Minibinder variants against a GFA family protein

The target is a GFA family protein from Roseobacteraceae.

Target sequence: MTAFNGHGRCLCGAVHYEIASPPVRTTICYCRFCQRASGGAQVILPVLARADFAFVTGDPATSTHVSEGSGKELNLRFCGDCGTRVAIEFERFPEMIGLYAGTLEDPSIVPLGPESAKQIFVSSARPGTVLWAGLPTYWNHAAAPDGTPEKAVTLARPMPVEEVRFD

Starting binder: SLAEPFAELRRVVQRYGDEAVFAAHGFTRRYEAAESEAEGEAVFQETIAYFDSHPGWRPIAERGRELFARR

Here is the predicted structure of the unmutated complex.
């Protein structure tokens, strides 16, 4: 049995969290919200049951934003001392919590296999962005408004977004 | 037991959007908290009904019915 390290923290250490169970899905999102929120090209966002998550040190600040897609609130939790975003809470899915994967002490616990992870909103990726191979990859949403799954492309090798055909 | 049927549904929903994925996990947690076999079966039937109520998720509901029948 391999023990997993469920600890995470901000850059300066003032905020520390623990998770009691592994994340259930990972979304790699290239949308403009995620780019602005992270300051990077995308966010790797493992999601788990909120009941299995706790802040154990510190009192992270909250920045509330409205998703243009759903109209629902997103609460970015961040360290007030160093600015590190550690988690995101969803009005749309109040029983779930997302982690900013880079804040985990052991990043290998993030599920990144084809049956647990996906890439979405690659239509908003900056030119030259290299996409992950081996994962279901979607131009925009993974599902239609009625819940029907959208068609995914799974790349055999890492490729720049502009070289991938989405039909 | 319905543990394996729920596990299969959780695998099936991974190709769907987040709402379906999180719903399957939520129903699984309710099943795990059930205090009787009858309560557990009621949760599974509620899971099937939930997915059946959305056109895009009906294949998930059909799989659930197959799993329940085979148990």
């Amino acid at each position: 049995m391999t023990a997993f390290n469920g600890h995470g923290r901000c850059l300066c250490g003032a905020v520390h969290y623990e998770i009691a169970s592994p994340p259930v899905r990972t979304t790699i999102c290239y949308c403009r919200f995620c780019q602005r929120a992270s300051g990077g090209a995308q966010v790797i966002l493992p999601v788990l049951a909120r009941a299995d998550f706790a802040f154990v040190t510190g009192d992270p600040a909250t920045s509330t934003h409205v998703s243009e897609g759903s109209g629902k609130e997103l609460n970015l939790r961040f360290c007030g001392d160093c600015g590190t975003r550690v988690a995101i809470e969803f009005e749309r899915f109040p029983e779930m919590i997302g982690l900013y994967a880079g804040t985990l002490e052991d990043p290998s616990i993030v599920p990144l296999g084809p049956e647990s992870a996906k890439q979405i909103f690659v239509s908003s990726a900056r030119p030259g962005t290299v996409l992950w191979a081996g994962l279901p990859t979607y131009w925009n949403h993974a599902a239609a408004p009625d819940g029907t799954p959208e068609k995914a492309v799974t790349l055999a090798r890492p490729m720049p977004v502009e070289e991938v055909r989405f039909d | 037991s319905l543990a394996e049927p729920f596990a299969e549904l959780r695998r099936v929903v991974q190709r769907y959007g987040d709402e379906a994925v999180f719903a399957a996990h939520g129903f699984t947690r309710r099943y795990e908290a059930a205090e009787s076999e009858a309560e557990g079966e009621a949760v599974f039937q509620e899971t099937i009904a939930y997915f059946d109520s959305h056109p895009g998720w009906r294949p998930i509901a059909e799989r659930g019915r197959e799993l329940f029948a085979r148990r």

All structures and outcomes here come from computational prediction rather than measurement, and real binding may differ.

Variant 1. Binder Gly17, in the loop between helices 1 and 2, is mutated to His. The glycine only grazes target Ala143. The variant is predicted to lower affinity and is set aside. His17 hydrogen bonds to target Arg92 and packs against target Phe93, but binder Glu19 loses its salt bridge to Arg92 and binder Phe22 leaves Phe93. The bulky ring may gain its contacts at its neighbors' expense.

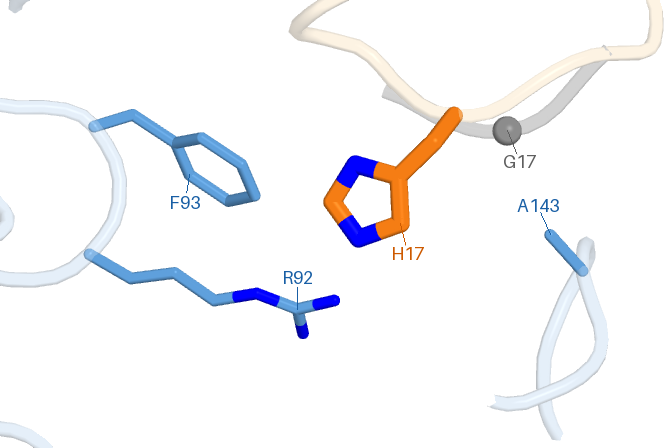
Gly17 to His near target Arg92, Phe93 and Ala143, with the old side chain gray, the new one orange and target residues blue. The close-ups each come from a single predicted structure, whose polar contacts are dashed; the text follows the consensus of the predictions, so the two can differ.

Variant 2. Tyr16 goes to Gln, Asp18 to Glu and His54 to Tyr. Loop residue Tyr16 makes a backbone hydrogen bond to target Arg25 and rests on target Pro149. Asp18, in helix 2, forms salt bridges with target Arg25 and Lys118 and touches target Phe93, while His54, in a later loop, brushes target Asp146. The complex is likely far looser than with the starting design, which stays. No reliable pose emerges. Losing the ring or lengthening the acid could be responsible, but the mutations cannot be separated.

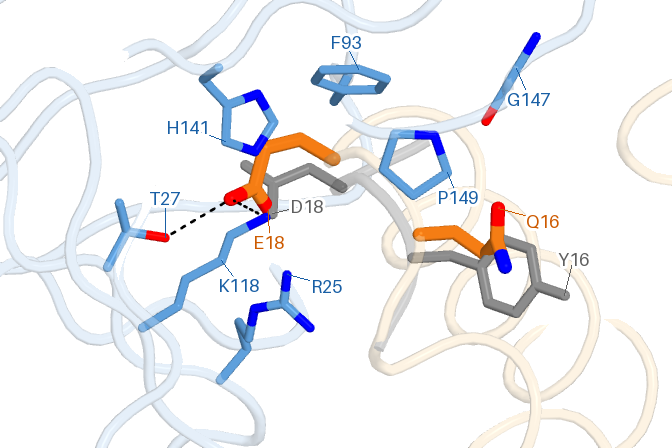
Asp18 to Glu and Tyr16 to Gln, with target residues including Arg25, Lys118 and Pro149.

Variant 3. Tyr16 goes to Arg, Gly17 to Gln and Arg29 to Trp. Besides the two loop residues, this replaces a helix 2 arginine that lies against target Ala49 and pairs with target Asp52. The prediction is a severe impairment, and the variant is dropped. The binder cannot be placed with confidence. Possible causes include the lost salt bridge and a new positive charge near target Arg25.

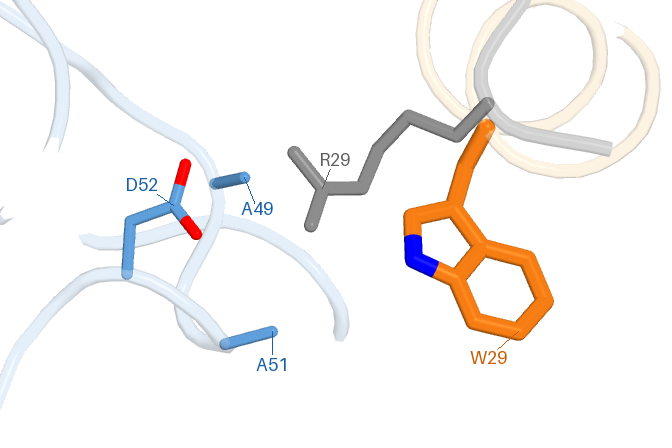
Arg29 to Trp, laid onto the earlier pose, beside target Ala49, Ala51 and Asp52.

Variant 4. Tyr16 goes to Leu and Glu19 to Asp. Tyr16 touches target Arg25 and Pro149, and Glu19, in helix 2, pairs with target Arg92 and packs against target Phe93. The predicted outcome is a large loss of binding, so neither is kept. Asp19 retains both contacts, while Leu16 keeps the backbone hydrogen bond but loses Pro149. Aromatic rings stack well on proline, which makes position 16 the likelier cause, though it is not isolated.

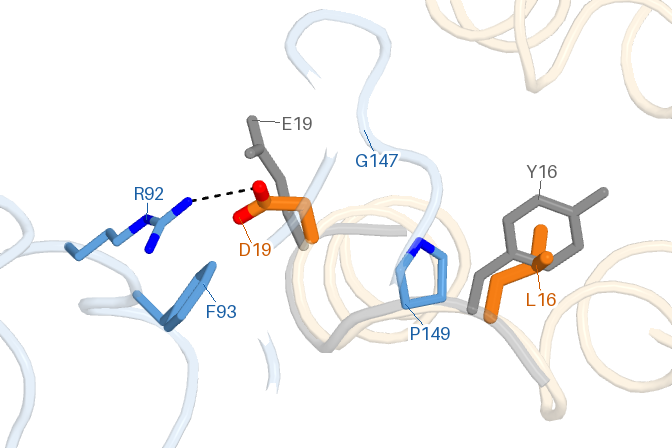
Tyr16 to Leu and Glu19 to Asp, with target Arg92, Phe93, Gly147 and Pro149.

Variant 5. His54 goes to Ile and Trp57 to Leu. His54 skims target Asp146, and Trp57, in helix 4, packs against target Gly147 and hydrogen bonds to its backbone. The pair makes the binder stickier in the prediction, and this becomes the best design so far. Ile54 still only skims Asp146, and Leu57 keeps the packing without the hydrogen bond. That bond appears dispensable, but the contacts do not explain the gain.

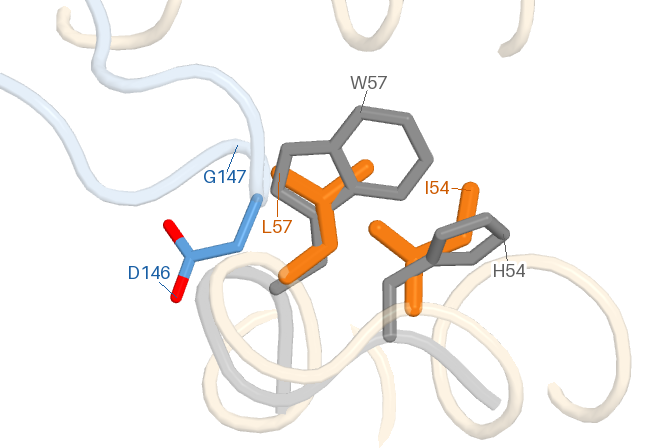
Trp57 to Leu and His54 to Ile beside target Asp146 and Gly147.

Variant 6. Gly56 goes to Ala and Leu57 to Met, both in helix 4. Gly56 shares a backbone-to-backbone hydrogen bond with target Asp146, and Leu57 lies against target Gly147. The predicted verdict is unfavorable, and both are discarded. Ala56 touches target Gly147 and Thr148 but loses the hydrogen bond, and Met57 finds no steady contact. Binder Arg11 reaches target Glu115, while binder Glu19 loses target Arg92. The added methyl may keep the two backbones apart.

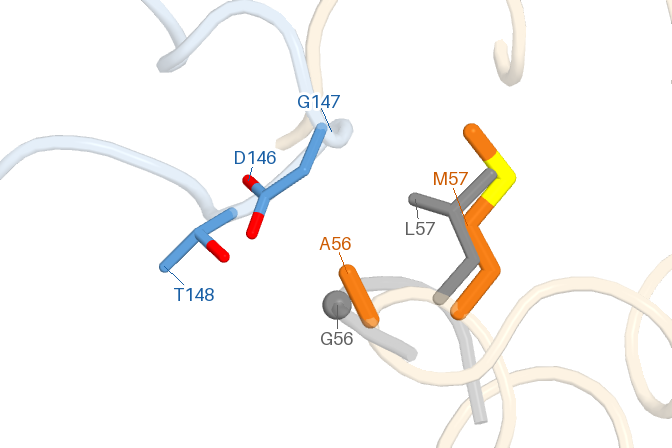
Gly56 to Ala and Leu57 to Met against target Asp146, Gly147 and Thr148.

Variant 7. Val13, in helix 1, goes to Gln. The valine has only a glancing contact with target Arg25. The mutation is predicted to lower affinity sharply and is not kept. Gln13 makes no lasting target contact. So small a change at the interface does not explain the result; the valine may instead support the binder's own fold.

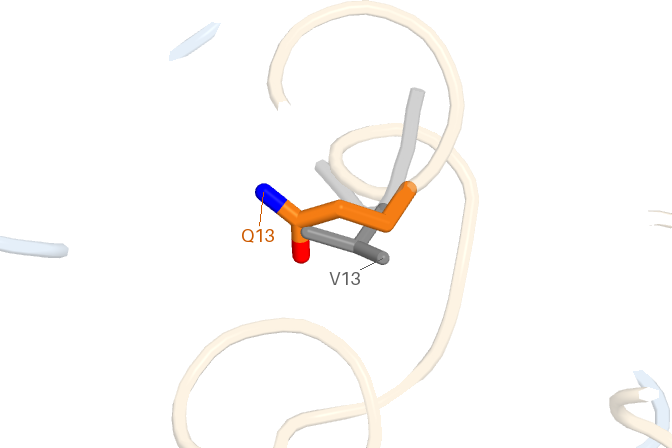
Val13 to Gln, with no target residue close enough to be drawn.

Variant 8. Gly17 goes to Val and Phe22 to Asp. Gly17 lies at the edge of target Arg25, Lys118 and Ala143, and Phe22, in helix 2, packs against target Val47, Phe93 and Met96. The complex is likely much looser than with the best design so far, which stands. The pose becomes uncertain. A charge on that hydrophobic patch should be costly, though a branched valine could also strain the loop.

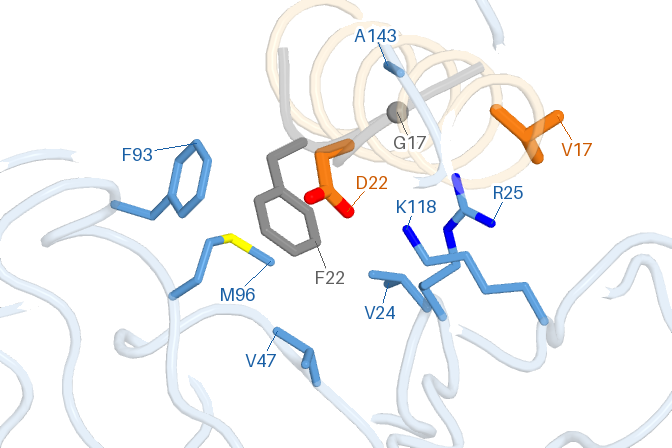
Phe22 to Asp and Gly17 to Val, laid onto the earlier pose, with target residues including Val47, Phe93 and Met96.

Variant 9. Gln14 goes to Glu, Gly56 to Asp and Leu57 to Ile. Gln14, in helix 1, makes a backbone hydrogen bond to target Arg25 and touches target Glu115; the other two meet target Asp146 and Gly147. A large impairment is predicted, and all three are dropped. There is no dependable pose to inspect. Each new acid would sit near a target acid, so repulsion is plausible.

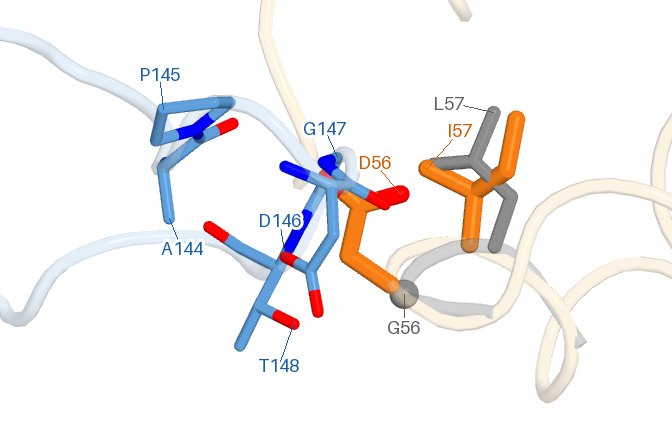
Gly56 to Asp and Leu57 to Ile, laid onto the earlier pose, along target Ala144 to Thr148.

Variant 10. Tyr16 goes to Glu and Val21 to Trp. Both contact target Arg25, Tyr16 through its backbone and Val21 by packing from helix 2, and Tyr16 also covers target Pro149. The computed outcome is a large loss of binding, so the variant is set aside. No convincing complex forms. The ring on Pro149 is gone again, and tryptophan may be too large beside Arg25.

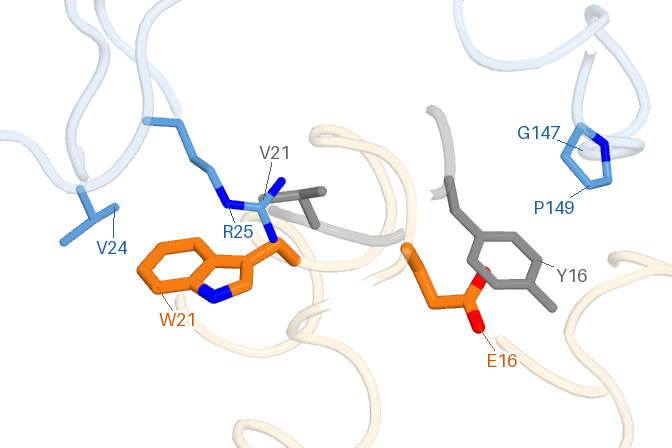
Tyr16 to Glu and Val21 to Trp, with target Val24, Arg25, Gly147 and Pro149.

Variant 11. Leu57, which rests on target Gly147, goes to Met on its own. The binder is predicted to be about as sticky as before, and leucine stays. Met57 makes the same contact, so either flexible hydrophobic side chain seems to serve. This points to Ala56 as the main liability in variant 6.

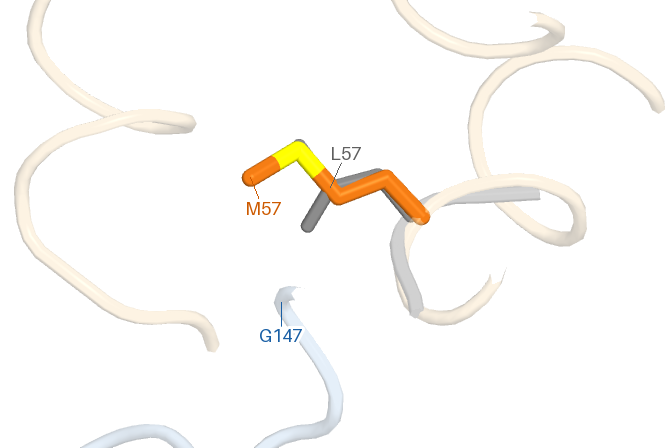
Leu57 to Met beside target Gly147.

Variant 12. His25 goes to Tyr and Ile54 to Tyr. His25, in helix 2, packs against target Val24, and Ile54 grazes target Asp146. The predicted verdict is unfavorable, and neither is carried forward. Tyr25 keeps Val24, and Tyr54 only brushes target Pro145 and Asp146. Binder Gln14 loses target Glu115, and binder Asp18 loses target Phe93. The larger rings may shift the binder without adding useful contact.

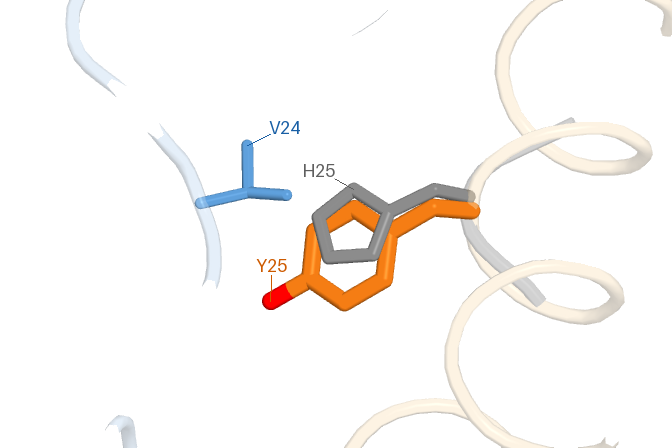
His25 to Tyr beside target Val24.

Variant 13. Phe22 goes to Ile, His25 to Tyr and Arg63 to Glu. Phe22 sits on target Val47, Phe93 and Met96, His25 sits on target Val24, and Arg63, in helix 4, has no steady target contact. The variant is predicted to lower affinity and is dropped. Ile22 now meets target Val24, Leu48, Ala49 and Met96, while neither Tyr25 nor Glu63 engages the target. Binder Asp18 trades target Phe93 for Thr27 and Val47, and binder Gln14 loses both its contacts, including the hydrogen bond to target Arg25. Helix 2 may have settled into a poorer position.

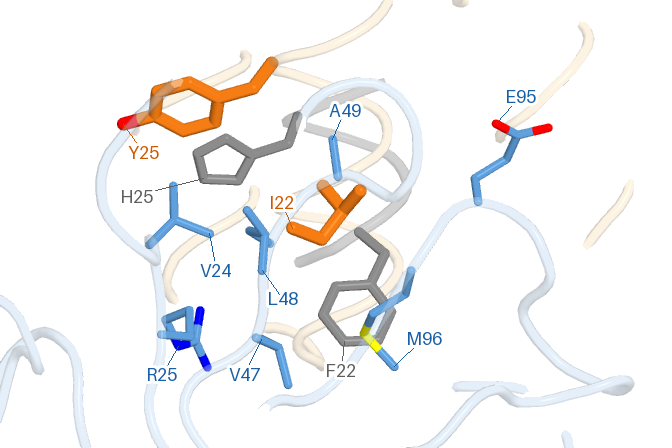
Phe22 to Ile and His25 to Tyr, with target residues including Val24, Leu48, Ala49 and Met96.

Variant 14. Asp18, which forms salt bridges with target Arg25 and Lys118, goes to Tyr. The complex is likely far looser than with the best design so far, so aspartate stays. The binder has no trustworthy placement. A large neutral ring cannot balance two positive charges, and this single mutation suggests that the small acid is an anchor.

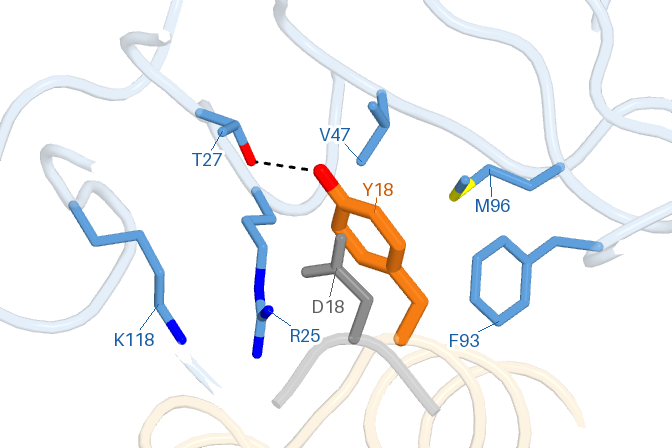
Asp18 to Tyr, with target residues including Arg25, Thr27 and Lys118.

Variant 15. Ile54, in light contact with target Asp146, goes to Met. The prediction is a probable wash, and isoleucine stays. Met54 packs more fully against Asp146, but a nonpolar side chain probably gains little from an acidic loop residue.

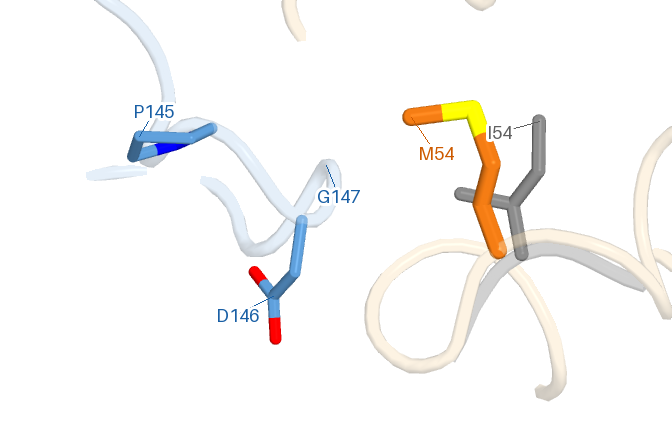
Ile54 to Met beside target Pro145, Asp146 and Gly147.

Variant 16. Phe22 goes to Ile, His25 to Tyr and Gly26 to Ile, all in helix 2. Phe22 contacts target Val47, Phe93 and Met96, His25 contacts target Val24, and Gly26 has no stable partner. The predicted outcome is a gain in binding, making this the best design so far. Ile22 keeps all three partners and adds target Val24 and Leu48. Tyr25 packs against target Val24 and Ala49 and hydrogen bonds to target Asp52, and Ile26 reaches target Ala49 and Glu95. Binder Asp18 again trades target Phe93 for Thr27 and Val47, while binder Gln14 loses target Glu115 and binder Arg29 loses target Ala49. Ile26 may fill a gap and stiffen the helix, letting its neighbors seat better than in variant 13. That variant also carried Glu63, however, so the credit is uncertain.

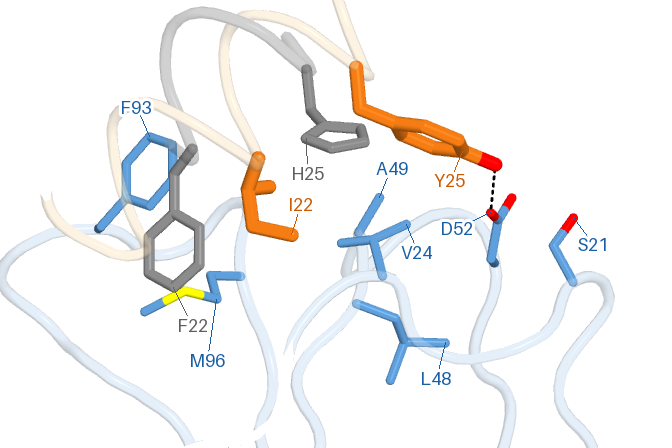
Phe22 to Ile and His25 to Tyr, with target residues including Val24, Leu48, Ala49, Asp52 and Phe93.

Variant 17. Loop residue Gly17, now without a steady target contact, goes to Ser. The binder is predicted to become stickier, and this is the new best design so far. Ser17 only grazes target Arg25 and Ala143, but binder Glu19 gains target Met96 and binder Ile22 trades target Val24 for Ala49. The benefit is probably indirect: a small side chain may steady the loop where histidine was too bulky.

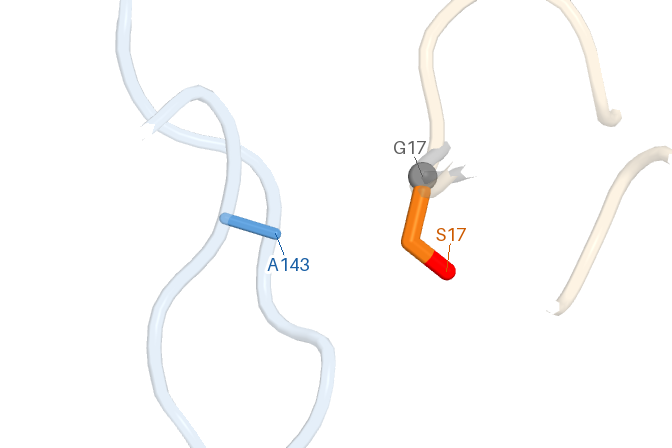
Gly17 to Ser near target Ala143.

Variant 18. Gly56, whose backbone hydrogen bonds to that of target Asp146, goes to Thr. The predicted verdict is unfavorable, and glycine stays. Thr56 touches target Gly147 but loses the hydrogen bond, while binder Tyr16 leaves target Pro149 and binder Leu57 leaves Gly147. As with alanine, a side chain here seems to push the target loop away.

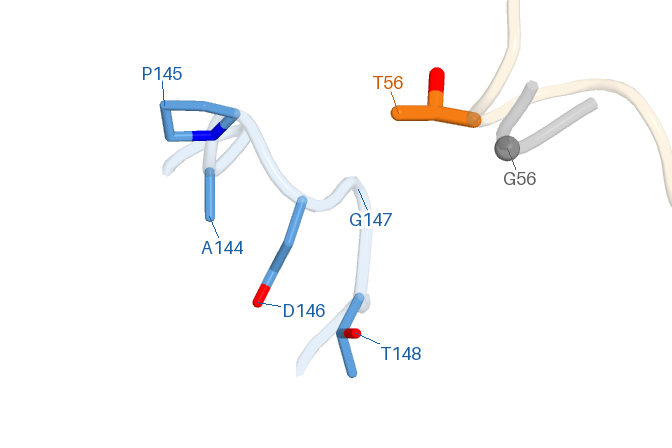
Gly56 to Thr along target Ala144 to Thr148.

The best design overall is variant 17, which carries Ser17, Ile22, Tyr25, Ile26, Ile54 and Leu57. It is predicted to bind far better than the starting design, with a confidently modelled interface.

Final binder: SLAEPFAELRRVVQRYSDEAVIAAYIFTRRYEAAESEAEGEAVFQETIAYFDSIPGLRPIAERGRELFARR

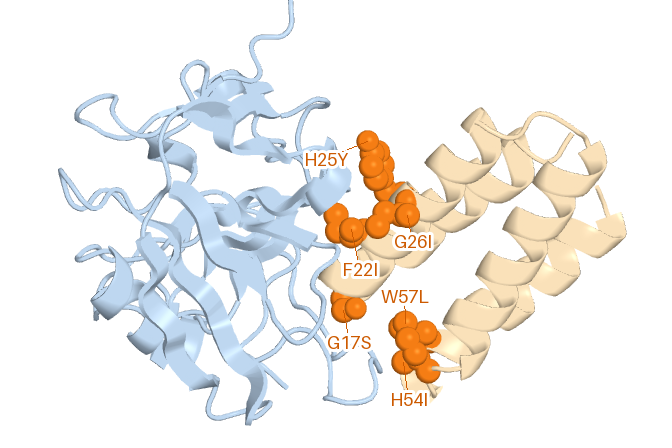
The final complex, with the target pale blue, the binder pale orange and side chains that differ from the start as orange spheres.

The predictions favor a binder that meets three parts of this target. At the basic strand residues Arg25 and Lys118, they favor a short acid at binder position 18, which also hydrogen bonds to target Thr27. Binder Val21 and the backbones of Gln14 and Tyr16 surround the same arginine. Nearby, they favor valine at binder position 13 and a small serine at 17.

On the largely hydrophobic patch of target Val24, Val47, Leu48, Ala49, Phe93 and Met96, they favor binder Ile22, Tyr25 and Ile26 as a set, with the tyrosine reaching target Asp52. Along the target loop from Asp146 to Pro149, they favor glycine at binder position 56 for close backbone contact, leucine or methionine at 57, and tyrosine at 16. Binder position 54 accepts isoleucine or methionine.

The predictions weigh against bulk at binder positions 17 and 18, glutamine at 13 and side chains at 56. With less certainty, because these mutations came only in combinations, they also discourage replacing binder Tyr16, putting a charge at binder position 22 and placing acids beside target Glu115 or Asp146.